Designing an antibody Fv against D-fructose-6-phosphate amidotransferase

Target, D-fructose-6-phosphate amidotransferase from Pseudomonadota (possibly a single domain): MAAYVIAEVNVTEPKSYEEYRKLVPATLEKHGGRFLVRGGAVETKEGGWAPARIVVLEFSSMAQARNWYHSPEYQQALAIRLKTADSKVIFVEGA

Starting Fv, with heavy (HC) and light (LC) chains each numbered sequentially: VH: EVKLQESGPSLVKPSQTLSLTCSVTGDSITNKYWSWIRQFPGNRLEYMGFVSFSGSTYYNPSLKSRISITRDTSKNQYYLDLNSVTTEDTAVYYCANDSLYYWGQGTTVTVSS VL: DIELTQSPATLSVTPGNSVSISCRASQSLKSDDGDLLLFWYQQKSHESPRLLIKYASKLESGIPSRFSGSGSGTDFTLSINSVETEDLAVYFCQQSYGKISTFGGGTKLEIK

Predicted starting complex, target first:
Amino acid sequence: MAAYVIAEVNVTEPKSYEEYRKLVPATLEKHGGRFLVRGGAVETKEGGWAPARIVVLEFSSMAQARNWYHSPEYQQALAIRLKTADSKVIFVEGA
Amino acid sequence: EVKLQESGPSLVKPSQTLSLTCSVTGDSITNKYWSWIRQFPGNRLEYMGFVSFSGSTYYNPSLKSRISITRDTSKNQYYLDLNSVTTEDTAVYYCANDSLYYWGQGTTVTVSS
Amino acid sequence: DIELTQSPATLSVTPGNSVSISCRASQSLKSDDGDLLLFWYQQKSHESPRLLIKYASKLESGIPSRFSGSGSGTDFTLSINSVETEDLAVYFCQQSYGKISTFGGGTKLEIK
């Protein structure tokens, strides 16, 4: 069962957020994750939901997504994201 | 709520060092990048540089080695030093965060004999 | 250095009419993620600048909906629909694509 990490990100500090962005790809590679969506254009259809930035990651399993999230290398990057963006993040099991 | 307040002298003589303080309340200065911006007569804005989470700095090349930005985390303040000023450095000086969302009220500095 | 060229330098408008302000960048402000790193500020007399528009088109919280932004890479527009007397200010574009931000020269909006 693939796993997906879905994030709604409102960047509040653009220059310092770039430090986070630059660190993330290496953390994903280490844990078999990949970007499916990385801040692509958003079109609102219903419900007035207009997120600033959407990120979708894919992992081979929920366990791999959790291992990535709690890894030392990702936690270093996360500390920057928490200071530079307001985020909502969920992990979703695939079909 | 984050608030910023500039303080320092309003008059500086040519060739001296301009030194300003930004006092930050409502957040720790270690939680953001912090910037200095100035506004010349005639409204032109110039971004001067920033200090990062770790205290590392990045400066506008137009200011070369004249600029120094430092901080004191125990006082929750960061500082601007601009060396060897001329009348061209007369401006309103602002402190601000990285996104330029939170601004101080600005302090007018005149460089004059 | 990323230059931002604003036009016009001054606008004069009757309340209720609409205006547009142009900002042109010397290079694309589009990030690797597709974000347009162009921001709009309002500065009223004796005040510091106030953020209006993020990422070229995203209205900042608390800003009236008569303000809007659009753009593509190098050409950006701030629009004010049905100008009100409180909109008397100087308007600036600002880029965050470079480590060192730059600003447009400003547009003074005058109310007739």

All structures and binding effects described here were computed, not observed in experiments.

Candidate 1. When the framework substitution LC K54R was introduced into the starting Fv, the initial working design, predicted binding weakened. Arginine keeps lysine's positive charge but spreads it over a broader group. Neither Fv could be placed reliably on the target, so no contact explained the difference.

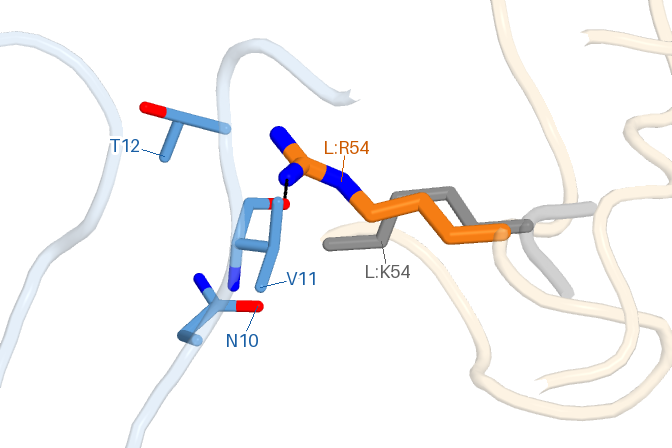
LC K54R near target Asn10, Val11 and Thr12, with the old side chain in gray, the new one in orange and target residues in blue. Each close-up shows one of several predicted models, with close polar atoms joined by dashes; the description keeps to bonds found in a majority of the models.

Candidate 2. The CDR-H1 substitution HC Y33N reduced computed binding. It exchanged a large aromatic ring for a small polar amide. The binding orientation was uncertain with either residue, leaving the cause unknown, and HC Tyr33 was kept.

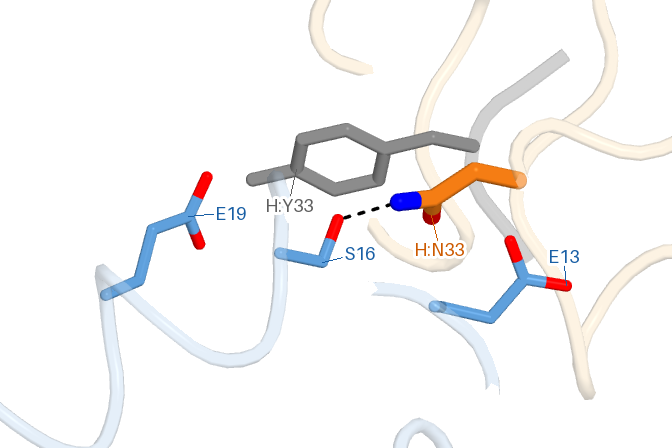
HC Y33N with target Glu13, Ser16 and Glu19.

Candidate 3. Judged against the working design, LC I100V in CDR-L3 conferred diminished binding in the prediction. Valine is branched like isoleucine but one carbon smaller. With no dependable complex for either, the decline could not be traced to lost packing.

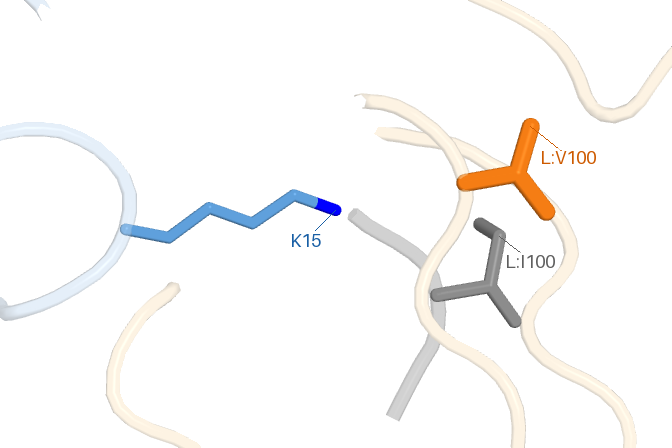
LC I100V beside target Lys15.

Candidate 4. HC T30R with HC N31Y: modelled binding deteriorated. The pair put a long cation and an aromatic ring in place of two small polar residues of CDR-H1. The Fv still had no well-defined position on the target, and the two effects could not be separated.

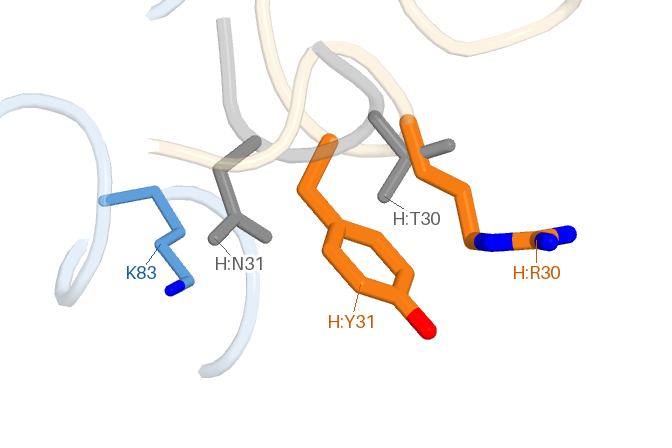
HC T30R and HC N31Y near target Lys83, with the old binder laid onto the new pose.

Candidate 5. Engineered into the working design, HC T30S loosened predicted binding. This CDR-H1 substitution preserved the hydroxyl and removed only a methyl group. Contacts again offered no trustworthy explanation, and the starting Fv remained the working design.

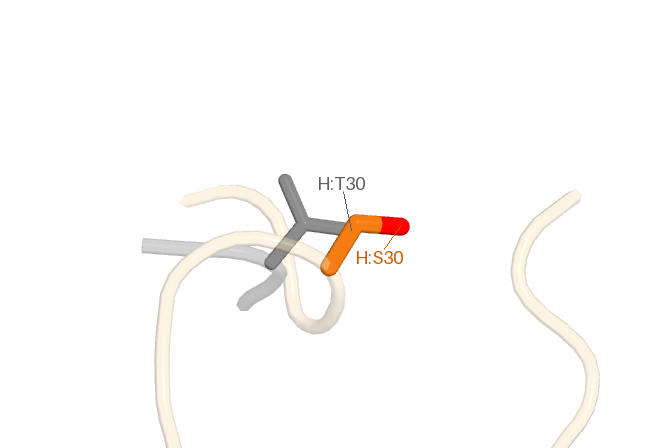
HC T30S, with no target residue close enough to be drawn.

Candidate 6. When HC I29V in CDR-H1 and LC S96L in CDR-L3 were introduced together, predicted binding improved. The Fv now took up a credible position on the target. HC Val29 made no consistent contact, while LC Leu96 grazed Pro14 and Lys15 in a target helix. Leucine can suit such a surface, since both the proline ring and the stem of lysine are nonpolar. Those contacts were light, however, and HC Val29 might have acted indirectly on its loop, so neither substitution could take sole credit. Both were carried forward.

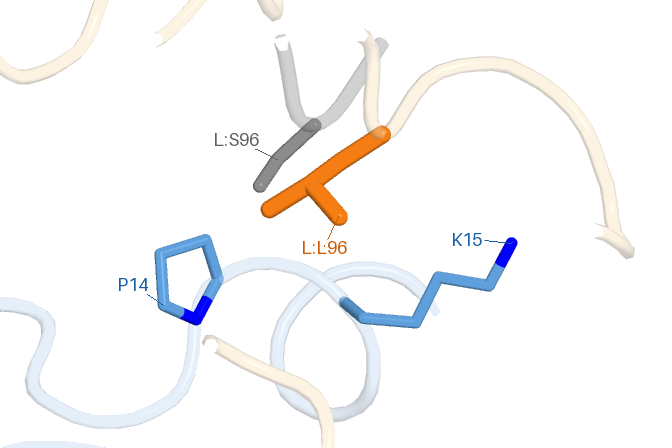
LC S96L with target Pro14 and Lys15.

Candidate 7. The CDR-L1 substitution LC S31N greatly strengthened computed binding. Serine had only brushed target Glu18 and Arg21, which lie about one helical turn apart. Asparagine hydrogen-bonded to Glu18 and packed against Arg21. Nearby, LC Leu37 gained packing on Glu18, although the backbone of LC Gly98 lost a hydrogen bond to target Lys15. The amide probably succeeded because it reaches farther than serine's hydroxyl and can donate a hydrogen bond to a carboxylate while lying against the neighboring arginine. LC Asn31 joined the working design.

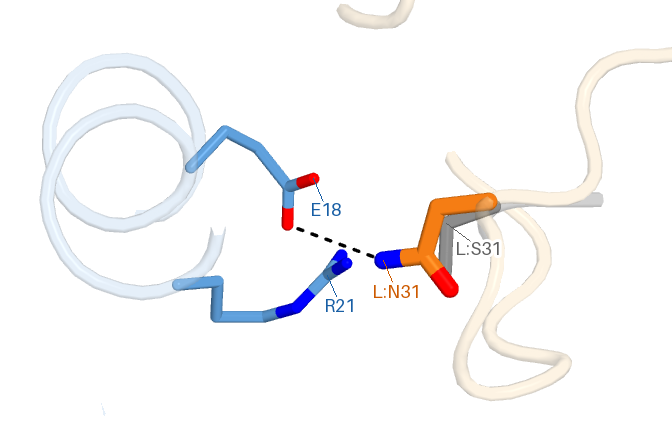
LC S31N with target Glu18 and Arg21.

Candidate 8. Judged against the working design, HC N31E in CDR-H1 gave weaker predicted binding. Asparagine had made only marginal contact with target Lys83, whereas glutamate packed against it and formed a salt bridge. The new contacts therefore did not explain the result. One possibility is that the ion pair failed to repay the cost of stripping water from two charged groups and restraining their flexible side chains. HC Asn31 was retained.

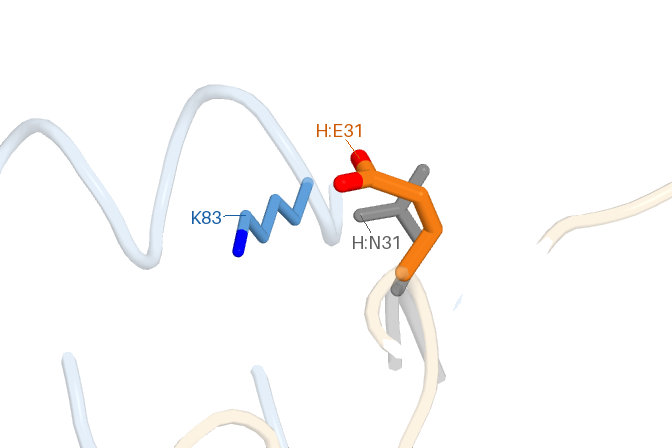
HC N31E facing target Lys83.

Candidate 9. HC Y33N with LC I100M: modelled binding improved over the working design. HC Tyr33 had packed against target Ser16, while the smaller asparagine only skimmed Ser16 and Glu19. LC Met100, like the isoleucine before it, lay in light contact with target Lys15. Elsewhere, HC Phe53 lost its packing on target Ser16, LC Tyr55 lost its packing on target Pro14, and LC Lys58 lost a hydrogen bond to the backbone of target Ala52. These losses did not account for a gain. HC Y33N had been unfavorable alone in the starting Fv, so its effect may have depended on the surrounding sequence, or the flexible methionine may have outweighed it. Both substitutions entered the working design.

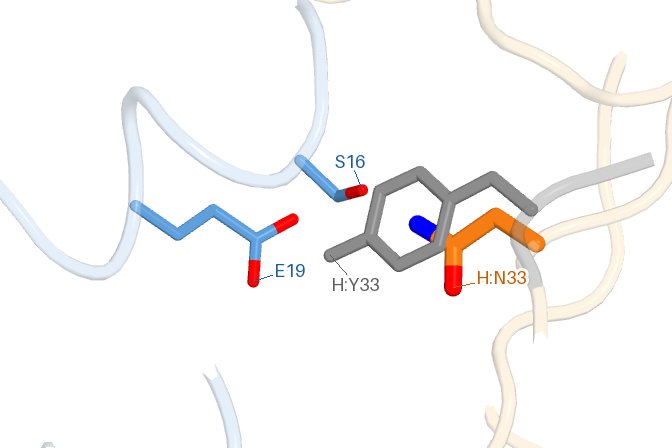
HC Y33N with target Ser16 and Glu19.

Candidate 10. Engineered into the working design, the reversions LC N31S and LC L96S sharply loosened predicted binding. LC Asn31 had been hydrogen-bonded to target Glu18 and packed on Arg21, and LC Leu96 had by now settled against target Pro14 and Lys15. With serine at both positions, no reliable complex was obtained. The short side chains presumably gave up two holds on the same helix. Candidate 7 had shown the value of LC Asn31 alone, but the share due to LC Leu96 remained unresolved. Both residues were kept.

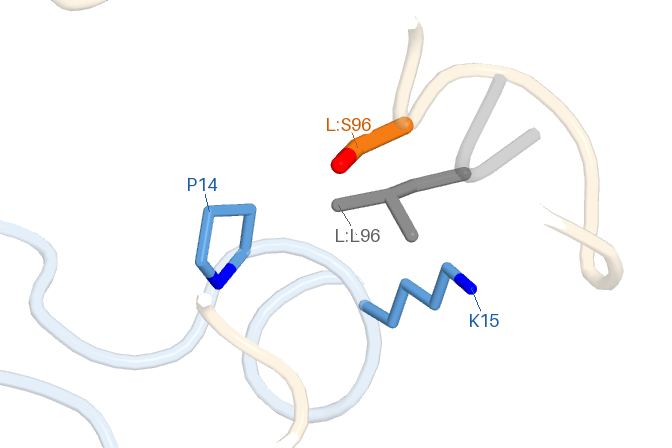
LC L96S with target Pro14 and Lys15.

Candidate 11. When LC Y55D was introduced into CDR-L2, computed binding was greatly weakened. The tyrosine had rested only lightly against target Val11 and Pro14, yet with aspartate the Fv lost its defined orientation. A carboxylate is a poor partner for these nonpolar residues, and it may also have been disfavored by the acidic Glu13 of the target. Alternatively, the tyrosine may have supported the adjacent binder loops. LC Tyr55 stayed, its sparse contacts having given little warning of so large an effect.

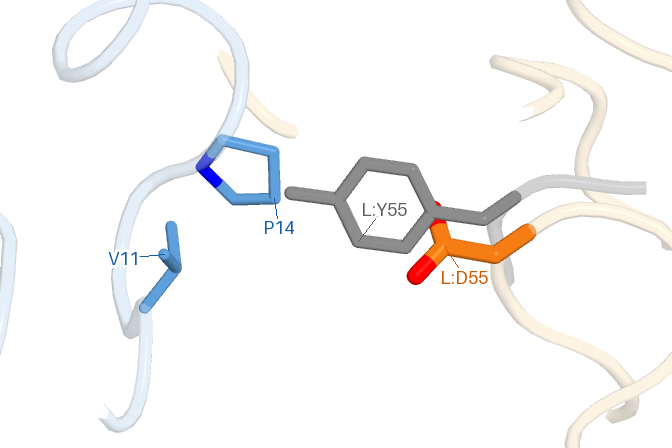
LC Y55D with target Val11 and Pro14.

Candidate 12. The CDR-H3 substitution HC D98E markedly weakened predicted binding. Aspartate had packed against target Lys15 and formed a salt bridge with it. Glutamate kept the packing and hydrogen-bonded to target Ser16, but lost the salt bridge and brought its negative charge close to target Glu13. The surrounding network changed too. HC Lys32 lost its salt bridge with Glu13, HC Tyr47 its hydrogen bond to Lys15, and LC Leu96 its packing on Lys15. New hydrogen bonds from HC Asn33 to Ser16 and from the HC Ser99 backbone to Glu13 did not compensate, nor did renewed packing of LC Tyr55 on target Pro14. With opposite charges so close together on the target, one extra methylene apparently sufficed to misplace the carboxylate. HC Asp98 was retained.

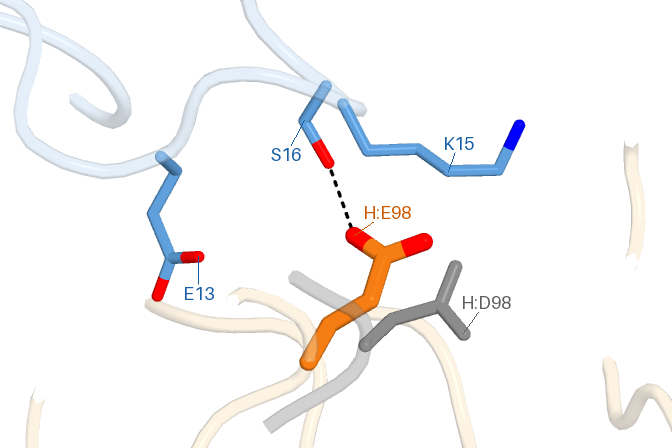
HC D98E among target Glu13, Lys15 and Ser16.

Candidate 13. Judged against the working design, HC S99V in CDR-H3 with LC N31T in CDR-L1 conferred much poorer modelled binding. HC Ser99 had hydrogen-bonded to target Glu13 and to the backbone of Lys15, while packing on Glu13 and Pro14, where a target loop enters the helix. Valine has no hydroxyl for such bonds. Threonine, shorter than asparagine and branched near the backbone, may have been unable to reproduce the contacts of LC Asn31 with target Glu18 and Arg21. The candidate had no dependable binding orientation. Either substitution could have been responsible, and neither was adopted.

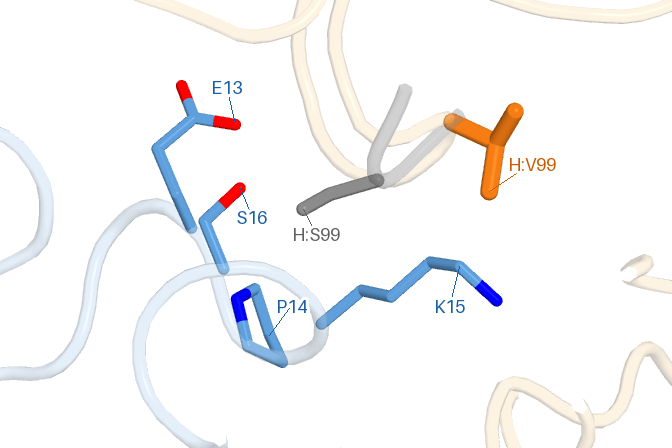
HC S99V with target Glu13, Pro14, Lys15 and Ser16.

Candidate 14. LC D35Y with LC Y55T: predicted binding deteriorated steeply. LC Asp35, in CDR-L1, had formed a salt bridge with Arg53 on a target strand, although it also lay near the like charge of target Glu18. Tyrosine removed both the attraction and the possible repulsion, and added bulk. In CDR-L2, threonine removed the ring that had grazed target Val11 and Pro14. The resulting Fv could not be positioned with confidence, so the damage could not be apportioned. The working design was unchanged.

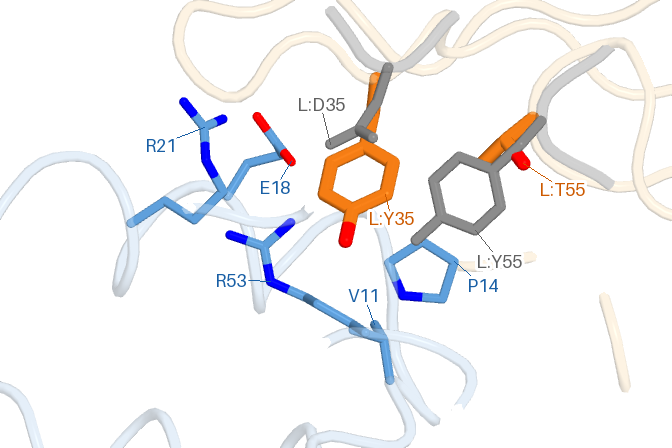
LC D35Y and LC Y55T with target Val11, Pro14, Glu18, Arg21 and Arg53, the variant laid onto the earlier design's pose.

Candidate 15. Engineered into the working design, LC N31W severely loosened computed binding. The hydrogen bond to target Glu18 and the packing on Arg21 gave way to a complex with no settled arrangement. Tryptophan can donate a hydrogen bond and stack on arginine, but its rigid double ring was probably too large to do so here. Taken with the serine result, this suggested that the site favored a polar group of intermediate reach. LC Asn31 was kept.

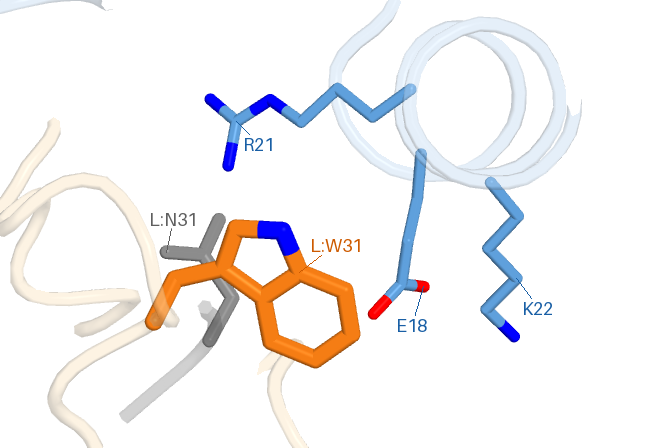
LC N31W with target Glu18, Arg21 and Lys22.

Candidate 16. When HC F53L in CDR-H2 and LC Y55F in CDR-L2 were introduced, predicted binding fell substantially. HC Phe53 had packed against target Ile80 and Lys83, whereas leucine only brushed Lys83. LC Phe55 packed on target Val11 and Pro14 more fully than tyrosine had. New hydrogen bonds linked HC Asn33 to target Ser16, HC Ser99 to the target backbone at Thr12, and LC Lys58 to that at Ala52. Against these gains, the HC Thr30 backbone lost its hydrogen bond to Lys83, and target Lys15 lost both its hydrogen bond with HC Tyr47 and its salt bridge with HC Asp98. As in candidate 12, peripheral gains seemed unable to offset a disrupted Lys15 site. The cause could have been the missing HC ring, the missing LC hydroxyl or both, and the pair was discarded.

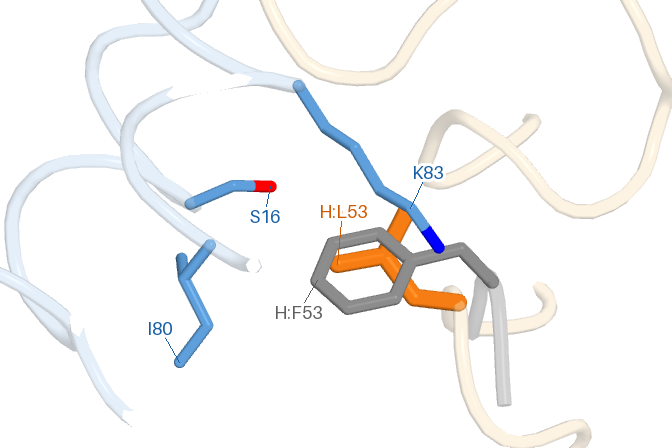
HC F53L with target Ser16, Ile80 and Lys83.

Candidate 17. The substitutions LC K58W in CDR-L2 and LC L96W in CDR-L3 greatly weakened modelled binding. LC Lys58 had made only glancing contact with target Ala52, while LC Leu96 had packed against target Pro14 and Lys15. With two tryptophans, no convincing complex emerged. Crowding near Pro14 and Lys15 was a plausible cause, though the change at LC position 58 could also have contributed. Neither was carried forward.

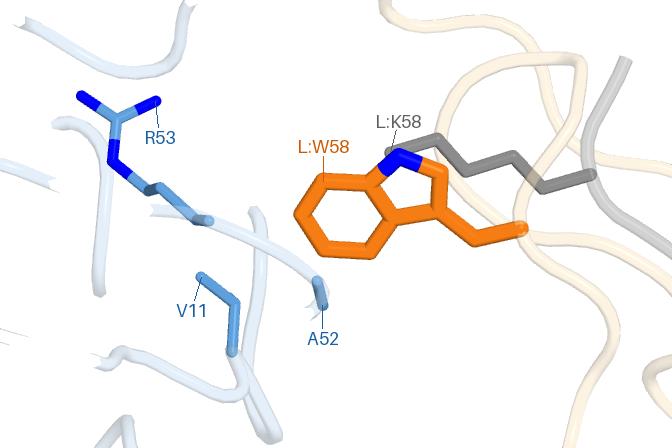
LC K58W with target Val11, Ala52 and Arg53.

The best design overall was candidate 9, which carried HC I29V and Y33N together with LC S31N, S96L and I100M. It was predicted to bind far better than the starting Fv, through a confidently modelled interface.

Final sequence: VH: EVKLQESGPSLVKPSQTLSLTCSVTGDSVTNKNWSWIRQFPGNRLEYMGFVSFSGSTYYNPSLKSRISITRDTSKNQYYLDLNSVTTEDTAVYYCANDSLYYWGQGTTVTVSS VL: DIELTQSPATLSVTPGNSVSISCRASQSLKNDDGDLLLFWYQQKSHESPRLLIKYASKLESGIPSRFSGSGSGTDFTLSINSVETEDLAVYFCQQLYGKMSTFGGGTKLEIK

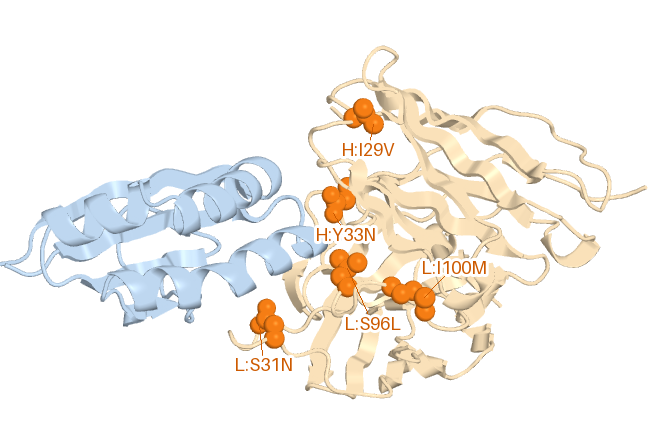
The final complex, with the target in pale blue, the binder in pale orange and side chains that differ from the start as orange spheres.

The predictions favored a binder centered on the target stretch from Glu13 to Arg21. Target Glu13 took a positive partner, HC Lys32, and hydrogen bonds from HC Asn97 and the small hydroxyl residue HC Ser99. Target Pro14 was covered by the aromatic HC Tyr101 and LC Phe39 and the aliphatic LC Leu96. Target Lys15 was best met by a short acid, HC Asp98, supported by hydrogen bonds from HC Tyr47, LC Ser101 and the LC Lys99 backbone. Farther along the helix, target Glu18 and Arg21 favored a compact amide at LC position 31, the clearest single gain, with LC Leu37 packing alongside.

At the flanks, the modelled interface paired acids with the target's arginines: LC Asp33 with Arg21, Arg38 and Arg53, and LC Asp35 with Arg53. Target Ile80 and Lys83 were met by the ring of HC Phe53, and Lys83 also by neutral hydrogen bonds from HC Asn31 and the HC Thr30 backbone. Tyrosine remained the preferred residue at LC position 55, beside target Val11 and Pro14. Several of these residues were never varied alone, so their individual worth was uncertain.

The predictions argued against lengthening the acid at HC position 98, placing an acid at HC position 31 or LC position 55, and using serine or tryptophan at LC position 31. Above all, they favored preserving the network around target Lys15 over adding contacts at the edge of the interface.